# Reshaping an Antibody Against a HicB-like Antitoxin

The target is the HicB-like antitoxin of toxin-antitoxin system domain-containing protein, from Bacteria.

Target sequence (its residues carry no prefix below): MGKRKVDLKYRLEINWSPEDSCYVVNVPELPGCVTHGDSPEHAVKMAEEAIDAYIESLKARKLPVPKPMSEKQFSGKIPLRIDPVLHRDLAIKANIQGLSLNRLIEQKLKKTG

Starting antibody, heavy (H:) and light (L:) variable domains, each numbered sequentially: VH: EVQLQQSGAELVKPGASVKLSCTASGFTSPVKITHWVKQRPEQGLEWIGRIYLQFNVAKYDPKFQGKATITADTSSNTAYLQLSSLTSEDTAVYYCARGISFKYWGQGTTLTVSS VL: DIVLTQSQKFMSTSVGDRVSVTCKASQNIGSILAWYQQKPGQSPKALIYSASNRYSGVPDRFTGSGSGTDFTLTISNVQSEDLAEYFCQQFEDTPYTFGGGTKLEIK

This is the structural model for those sequences.
């Protein structure tokens, strides 16, 4: 029965547990959300049930539901603290190249990464 | 050494409430899900519900909604089954269990509802 | 609800025999089924998980088989201590229902 048509967007960590003779599922993005299954497929199904229960608990306690990393939006704003000498050097280089400081830093990060 | 220890037998009158307990010891698993099961000789085994002790969320067979309340004390690794408005149909042995395929069972608690 | 039917409520056998306890699900549950043994006056004891996997300490004479809707617990070389009631249970969907049980008597 297709009762549950859930896009599972949280990361799942599934490991065999010799002690429990089953698969244990941890949901790292939902701290403390742990369940199990007797096969990898069953473990995924049980993880969906555990996630729903975990979220239900958060809502009942009026606590925020963590967004999956896959759904997070990134503003592009990063508070940055760097060595003052490096800051000066970057500012000088940016000025020589006709770039804003942010543009120069972004260019350098693209080359490294 | 892994053990589910249940509270002792209860003899109660119709209309009363009772609270049964199930304490886990010797478990090292991070998974703390306790299930409750009712057994009557002619009715067999019935799953009542389960609770995630870690975040104290219970789910029930709809047949037991309103009759059963499952709660937990995470610090003592204990689950509770409260049964309300007791009738003769609540006379049964109640088991707690852990493990996805109920690998571990408590010893059972006999509840007798009698005038 | 998923209904599990154990069509034989009672079975009688002799030591050394081979007996099969059946369990039929009202819908496809894959292999998400367990078998239990309950001796008189005792708690259920888990025998089989995932339809066919024995728990540690369960004798080799207990064998689970089947998938989908039809499941079988086979006890080969039956021993006197196998006098018990045998239940199946499914974990595909809540409520996690049990079969009605099969009482095995040893002559």
């Amino acid at each position: 029965m297709g009762k549950r048509k859930v896009d599972l967007k949280y990361r799942l960590e599934i490991n065999w547990s010799p002690e429990d003779s089953c698969y244990v599922v941890n949901v790292p993005e939902l701290p403390g959300c742990v369940t199990h299954g007797d096969s990898p497929e069953h473990a995924v199904k049980m993880a969906e049930e555990a996630i729903d229960a975990y979220i239900e608990s958060l809502k009942a306690r009026k606590l925020p539901v963590p967004k999956p990393m896959s759904e997070k939006q990134f503003s592009g704003k990063i508070p940055l603290r760097i060595d003052p000498v490096l800051h000066r050097d970057l500012a000088i280089k940016a000025n020589i190249q006709g770039l804003s400081l942010n543009r120069l830093i972004e260019q350098k990060l693209k080359k490294t990464g | 050494e892994v053990q589910l220890q249940q509270s002792g037998a209860e003899l109660v009158k119709p209309g009363a409430s009772v609270k049964l307990s199930c304490t886990a010891s010797g478990f090292t698993s991070p998974v703390k899900i306790t299930h409750w099961v009712k057994q009557r000789p002619e009715q067999g085994l019935e799953w009542i519900g389960r609770i995630y002790l870690q975040f104290n969320v219970a789910k029930y067979d709809p047949k037991f909604q309103g009759k059963a309340t499952i709660t937990a004390d995470t610090s003592s690794n204990t689950a509770y089954l409260q049964l309300s408005s007791l009738t003769s149909e609540d006379t049964a042995v109640y088991y707690c269990a852990r493990g996805i395929s109920f690998k571990y069972w408590g010893q059972g608690t006999t509840l007798t509802v009698s005038s | 609800d998923i209904v599990l039917t154990q069509s034989q409520k009672f079975m009688s056998t002799s030591v050394g025999d081979r007996v099969s306890v059946t369990c039929k699900a009202s819908q496809n549950i894959g292999s998400i089924l367990a078998w239990y043994q309950q001796k008189p006056g005792q708690s259920p004891k888990a025998l089989i998980y995932s339809a066919s996997n024995r728990y540690s300490g369960v004798p080799d004479r207990f064998t689970g088989s089947g998938s989908g809707t039809d499941f079988t617990l086979t006890i080969s070389n039956v021993q006197s201590e196998d006098l018990a009631e045998y239940f199946c249970q499914q974990f595909e969907d809540t409520p996690y229902t049990f079969g009605g049980g099969t009482k095995l008597e040893i002559k």

No measured affinities stand behind the outcomes described here; they are predictions, and the structures are computed too.

## H:V57F

What happens when V57, in the second heavy-chain loop (CDR-H2), becomes phenylalanine? The design ranks higher than the start, so F57 is carried forward. V57 packs against the target's helix residues A53 and S57; F57 keeps both and adds E56. Nearby, H:K59 gains a salt bridge with the target's E56, while H:Y52 loses its hydrogen bond to E49. The larger aromatic surface probably suits this helix face better.

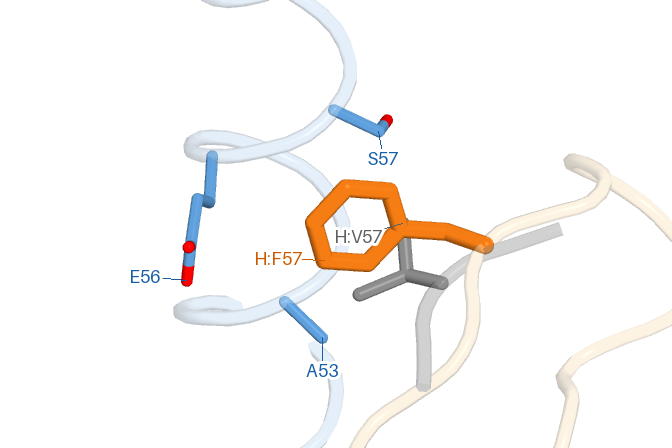
Close-up of H:V57F with the target's A53, E56 and S57; the old side chain is gray, the new one orange and the target's residues blue. Here and below, any dashes link polar atoms that lie close in one sampled model; a bond that most other predictions lack is treated as absent in the text.

## H:F57V/L:D93W

Can valine return at H:57 if L:D93, in the third light-chain loop (CDR-L3), becomes tryptophan? This design ranks lower than the best design so far, and neither change is kept. V57 loses contact with the target's E56, and the H:K59 salt bridge to that residue goes too. L:W93 packs on K45 and removes a negative charge that sat near the target's E49. The smaller H:57 side chain may cost more than the tryptophan brings, but the two changes are not separated.

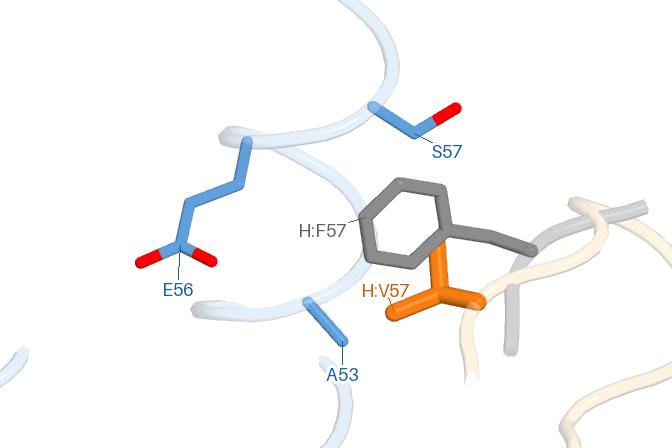
Close-up of H:F57V with the target's A53, E56 and S57.

## H:R50H/H:K103I/L:F91L

What if three loops change at once: R50H in CDR-H2, K103I in CDR-H3 and F91L in CDR-L3? Together they are predicted to be strongly damaging, and the best design so far stands. R50 forms a salt bridge with the target's E49; H50 makes only marginal contact. K103 hydrogen-bonds to the backbone of E19, whereas I103 has no lasting contact. L:F91's backbone hydrogen bond to H42 also disappears with leucine. Lost charge pairing with E49 is a likely contributor, though no single change can be blamed.

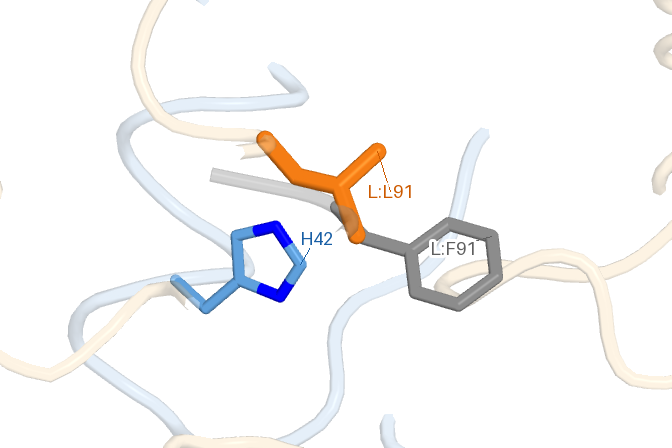
Close-up of L:F91L with the target's H42.

## L:E92Y

Does E92 in CDR-L3 need its negative charge? Replacing it with tyrosine is predicted to be tolerated: the design ranks about level with the best design so far, which is kept. E92 makes both a salt bridge and a backbone hydrogen bond to the target's K45, while Y92 only grazes that lysine. On contacts alone a drop would be expected, so they don't explain the result.

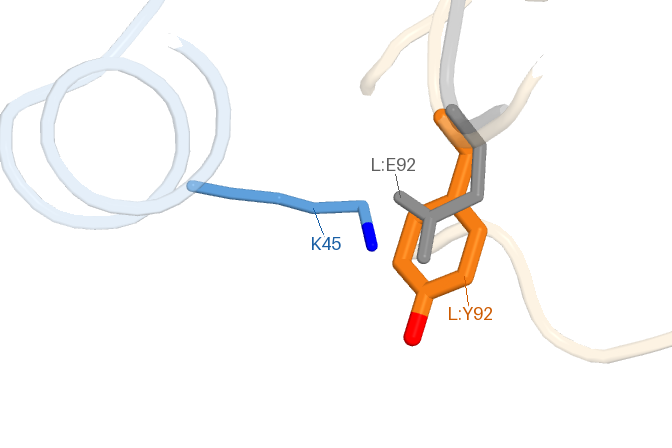
Close-up of L:E92Y with the target's K45.

## H:F57V/L:F91P/L:D93S

How does valine at H:57 fare alongside two different CDR-L3 changes, F91P and D93S? The modelled interaction gets weaker, and all three changes are dropped. V57 again gives up the target's E56. L:P91 keeps the backbone hydrogen bond to H42, and L:S93 takes a negative charge away from E49. Elsewhere, H:R50 loses its salt bridge with E49 and H:Y52 its packing on A53. The reduced contact with the helix plausibly matters, but the changes came as a group.

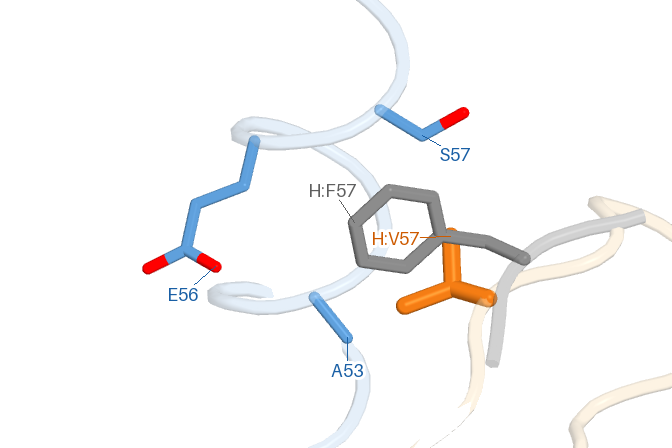
Close-up of H:F57V with the target's A53, E56 and S57.

## H:Q54N/H:G99R

What does a shorter amide at position 54 in CDR-H2 do, paired with an arginine in place of G99 in CDR-H3? The pair ranks higher, and both changes are carried forward. N54 packs on the target's G32, just as Q54 does. Position 99 changes far more: G99 makes only slight contact with H36, whereas R99 hydrogen-bonds to the backbone of D20 and S21, packs on C22 and forms a salt bridge with D38. A positive charge beside the target's acidic D38 is a reasonable explanation, though N54's share is not isolated.

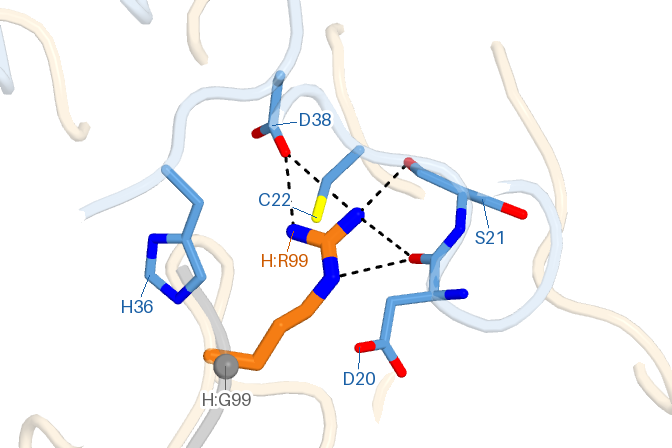
Close-up of H:G99R with the target's D20, S21, C22, H36 and D38.

## H:P30R/H:I33V

Can the first heavy-chain loop (CDR-H1) take an arginine at position 30 and a smaller valine at 33? Predicted affinity decreases, so P30 and I33 remain. P30 packs on the target's V34, but R30 makes only loose contact with V34 and N26. I33 packs on T35; V33 has no lasting contact. A charged side chain probably suits the nonpolar V34 poorly, and the shorter valine may add to the loss.

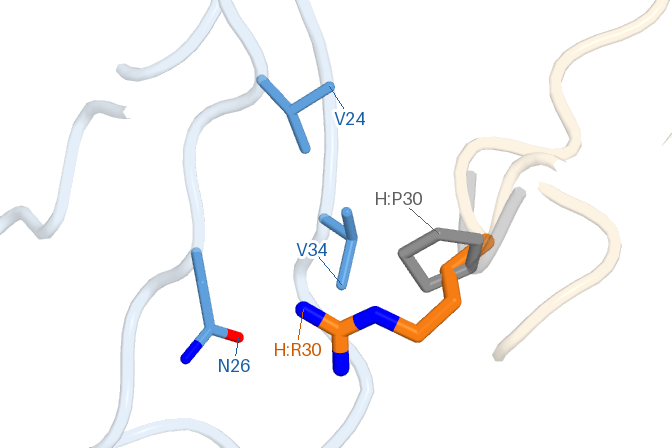
Close-up of H:P30R with the target's V24, N26 and V34.

## H:F57D/H:R99G/L:S50D

What if H:57 turns acidic, H:99 returns to glycine, and S50 in the second light-chain loop (CDR-L2) becomes aspartate? The design ranks far lower, and none of this is kept. D57 still touches the target's A53 but puts a negative charge close to E56. G99 gives up the salt bridge with D38 and the hydrogen bonds to D20 and S21. L:D50 packs on D38, itself acidic. Like charges and the missing arginine are both likely costs, in unknown proportion.

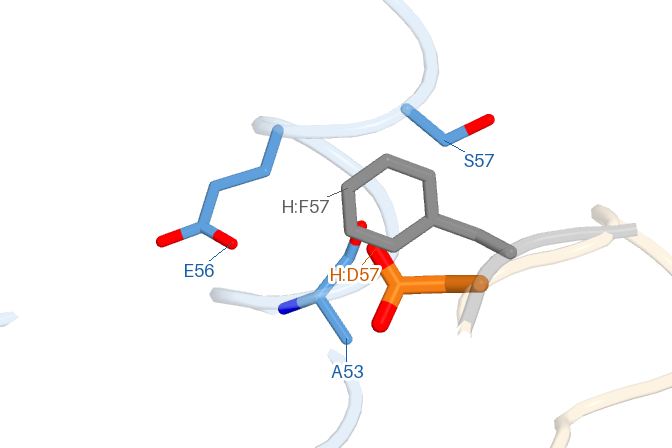
Close-up of H:F57D with the target's A53, E56 and S57.

## H:Y52M/H:S101V/L:I32V

Do three more nonpolar or smaller side chains work at H:52 in CDR-H2, H:101 in CDR-H3 and L:32 in the first light-chain loop (CDR-L1)? Together they are predicted to be severely damaging, so the best design so far is unchanged. Y52 packs on the target's A50 and A53; M52 reaches only A50. S101's hydrogen bond to D38 is lost with valine, which cannot make one through its side chain. L:V32 still packs on H42, as L:I32 does. The heavy-chain losses look more telling, but the trio is not untangled.

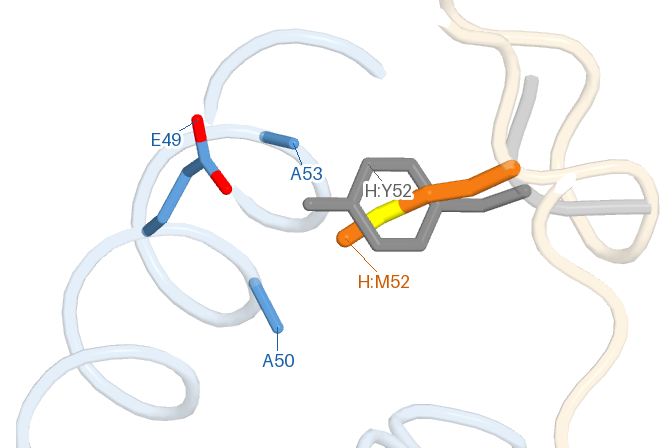
Close-up of H:Y52M with the target's E49, A50 and A53.

## H:Y52F/H:Y104S

Can Y52 lose just its hydroxyl while Y104, in CDR-H3, shrinks to serine? This design ranks lower, and both tyrosines stay. F52 keeps Y52's packing on the target's A50 and A53. S104, however, has no lasting contact, where Y104 hydrogen-bonds to D20. The salt bridge between H:R99 and D38 is missing as well. The lost contacts at 104 may account for part of the drop, but the pair cannot be split.

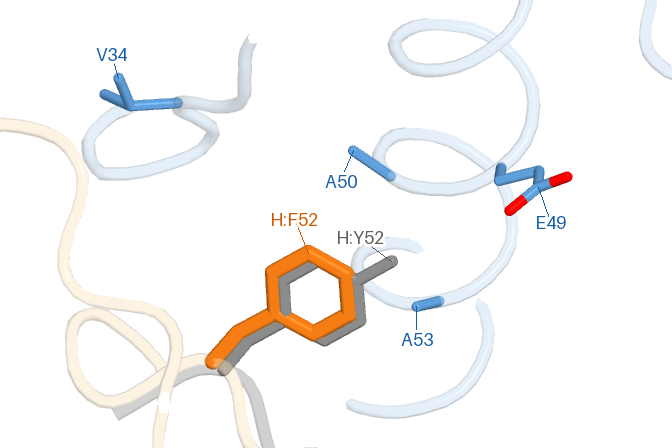
Close-up of H:Y52F with the target's V34, E49, A50 and A53.

## H:I100S/L:F91H

What if two hydrophobic residues, I100 in CDR-H3 and F91 in CDR-L3, become polar? No real shift is predicted, and the best design so far stays in place. I100 makes a backbone hydrogen bond to the target's H36 and packs on H36, G37 and H42; S100 has only light contacts. L:H91 keeps F91's backbone hydrogen bond to H42, while adding packing there and a hydrogen bond to D38. Those gains may offset the losses, which include H:R99's salt bridge with D38.

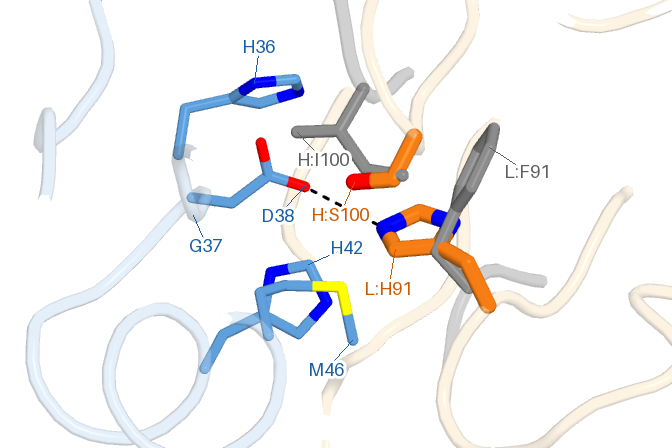
Close-up of H:I100S and L:F91H with the target's H36, G37, D38, H42 and M46.

## H:S29P/H:F57W/H:S101D

Is an even larger aromatic useful at H:57, with proline at 29 in CDR-H1 and aspartate at 101 in CDR-H3? The combination ranks far lower and is set aside. W57 actually gains contacts, packing on the target's A60 as well as A53, E56 and S57, and hydrogen-bonding to A53's backbone. D101, though, swaps a hydrogen bond to D38 for a like charge beside it, a probable source of repulsion. P29 loses S29's faint contact with D20. Whether tryptophan itself helps or hurts remains unknown.

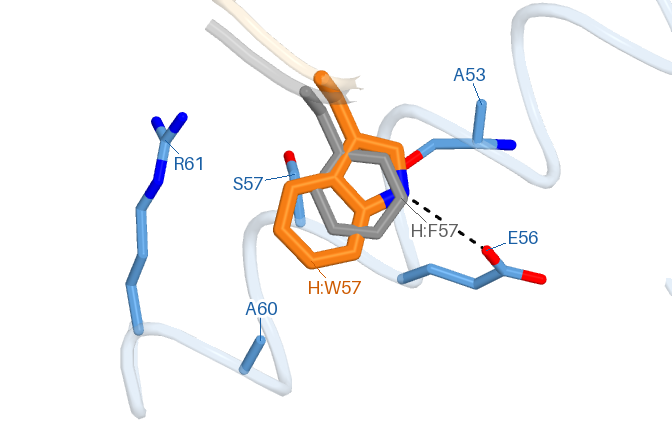
Close-up of H:F57W with the target's A53, E56, S57, A60 and R61.

## H:S29Y/H:F55L/H:F57L

Can leucine replace both CDR-H2 phenylalanines, F55 and F57, while S29 in CDR-H1 becomes tyrosine? Predicted affinity decreases sharply, and the originals are retained. Yet L55 still packs on the target's A53 and Y54, L57 still packs on A53, E56 and S57, and Y29 gains packing on D20. Contacts are lost elsewhere: H:V31 with V24, H:I33 with T35 and H:N54 with G32. Missing aromatic surface could contribute, but the contacts do not fully explain so large a fall.

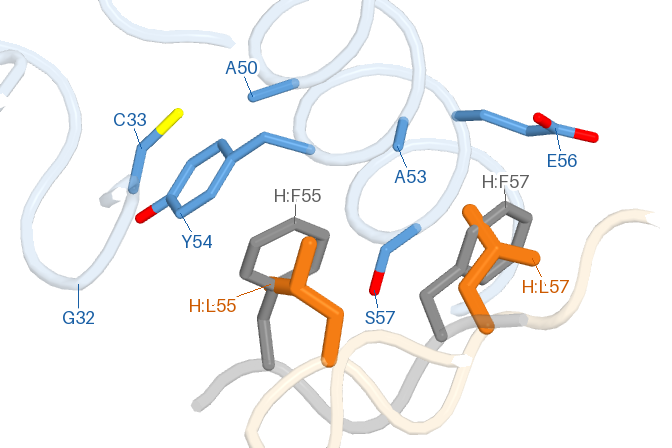
Close-up of H:F55L and H:F57L with the target's G32, C33, A50, A53, Y54, E56 and S57.

## H:I100M

Does the CDR-H3 position I100 accept a longer, more flexible hydrophobic side chain? Methionine makes no clear difference to the ranking, and I100 stays. M100 keeps the backbone hydrogen bond to the target's H36 and the packing on that residue. It trades contacts with G37 and H42 for one with M46. One nonpolar side chain standing in for another probably explains the tolerance.

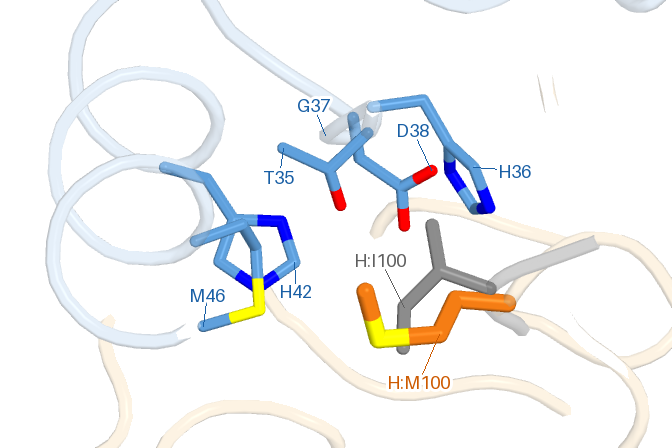
Close-up of H:I100M with the target's T35, H36, G37, D38, H42 and M46.

## H:F57I

What does isoleucine do at H:57 when nothing else changes? The modelled interaction gets weaker, so F57 is kept. I57 still packs on the target's A53, E56 and S57, but the neighbouring H:K59 loses its salt bridge with E56, and H:N54 loses its packing on G32. H:Y52 gains a hydrogen bond to E49 without rescuing the ranking. With this change tested alone, the drop belongs to it; the loss of phenylalanine's flat aromatic surface is a plausible reason.

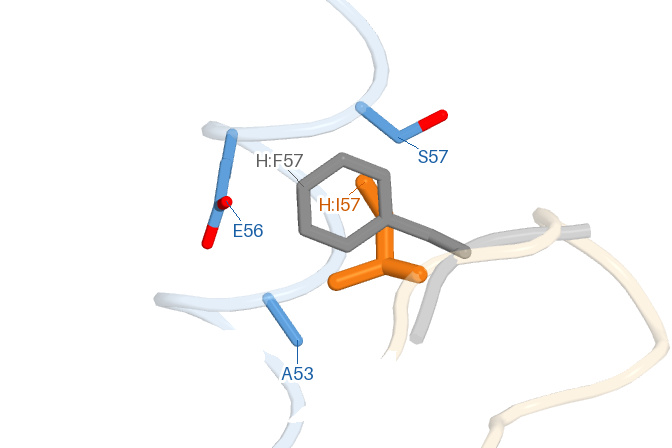
Close-up of H:F57I with the target's A53, E56 and S57.

## L:F91V/L:E92Y/L:D93S

What if three neighbours in CDR-L3 change together, leaving the stretch without acidic side chains? The design ranks higher, and all three changes are carried forward. V91 keeps the backbone hydrogen bond to the target's H42 and now packs on it. Y92 replaces E92's salt bridge and backbone hydrogen bond to K45 with packing. S93 removes D93's negative charge from near E49, which may ease repulsion. L:E92Y alone makes little difference, so the gain probably depends on its partners or on the combination.

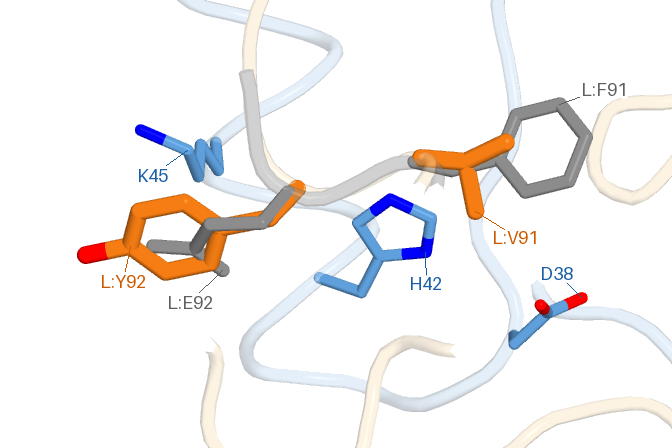
Close-up of L:E92Y and L:F91V with the target's D38, H42 and K45.

## L:T94N

Does one more polar contact from CDR-L3 help? Asparagine at position 94 is predicted to be neutral, and T94 remains. T94 hardly meets the target's E49, whereas N94 hydrogen-bonds to it. The contacts do not show why this addition brings no benefit.

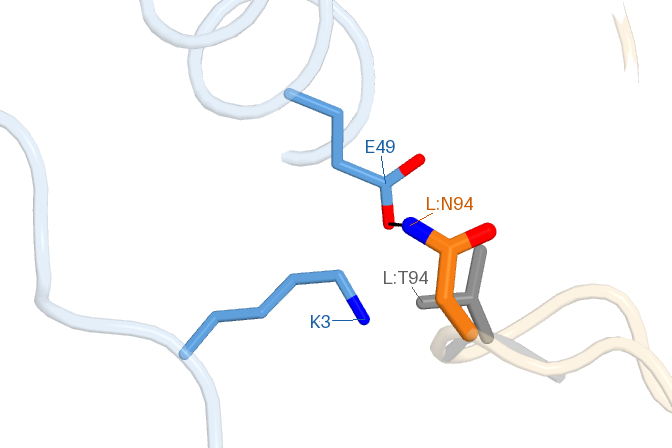
Close-up of L:T94N with the target's K3 and E49.

## H:T28S/H:R50M/H:I100Q

Can the heavy chain take serine at 28 in CDR-H1, methionine at 50 in CDR-H2 and glutamine at 100 in CDR-H3? This design ranks lower, and the best design so far is kept. S28 stays as peripheral to the target's E19 as T28. M50 has no lasting contact and, being uncharged, cannot replace R50's salt bridge with E49. Q100 loses the backbone hydrogen bond to H36 but still packs on H36, H42 and M46. The missing charge at 50 is a likely factor, not a proven one.

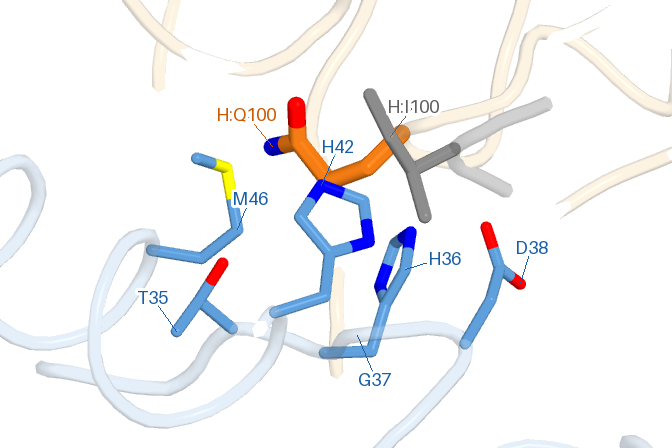
Close-up of H:I100Q with the target's T35, H36, G37, D38, H42 and M46.

## The best design overall

The best design carries H:V57F/H:Q54N/H:G99R and L:F91V/L:E92Y/L:D93S, and is predicted to bind far better than the start.

Final sequence: VH: EVQLQQSGAELVKPGASVKLSCTASGFTSPVKITHWVKQRPEQGLEWIGRIYLNFNFAKYDPKFQGKATITADTSSNTAYLQLSSLTSEDTAVYYCARRISFKYWGQGTTLTVSS VL: DIVLTQSQKFMSTSVGDRVSVTCKASQNIGSILAWYQQKPGQSPKALIYSASNRYSGVPDRFTGSGSGTDFTLTISNVQSEDLAEYFCQQVYSTPYTFGGGTKLEIK

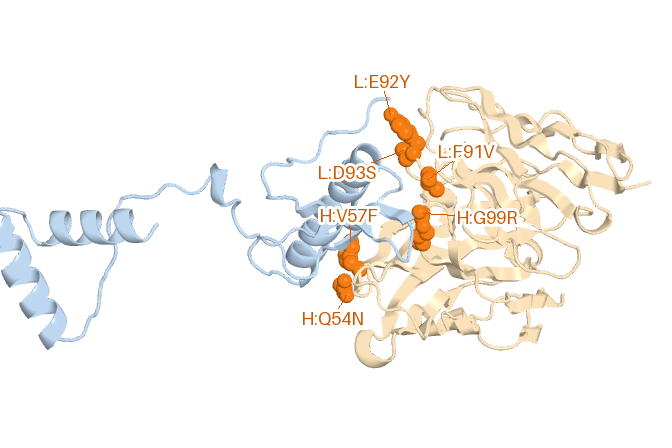
The whole final complex, with the target pale blue, the binder pale orange and the side chains that differ from the start as orange spheres.

## What this target wants from a binder

The predictions favor a broad aromatic contact on the target's A53, E56 and S57. At H:57, phenylalanine beats both valine and isoleucine in single changes; aspartate, leucine and tryptophan appear only in poorer groups. Beside it, keep H:Y52 and H:F55 aromatic, though their replacements were never tested alone.

Positive charge looks useful at H:50, facing E49, and at H:99, facing D38. Keep H:S101 and H:Y104 for their hydrogen bonds to D38 and D20, and the nonpolar H:P30 and H:I33 near V34 and T35. The evidence for all of these comes from combined changes.

H:100 is more forgiving: methionine is tolerated alone, and serine is tolerated alongside L:F91H. In CDR-L3, the predictions favor valine, tyrosine and serine at 91 to 93 as a set, without crediting any one of them.

Above all, avoid placing new acidic side chains near the target's E49, E56 or D38, and don't judge a change by its contact list alone: lost contacts are sometimes tolerated, and added ones sometimes bring nothing.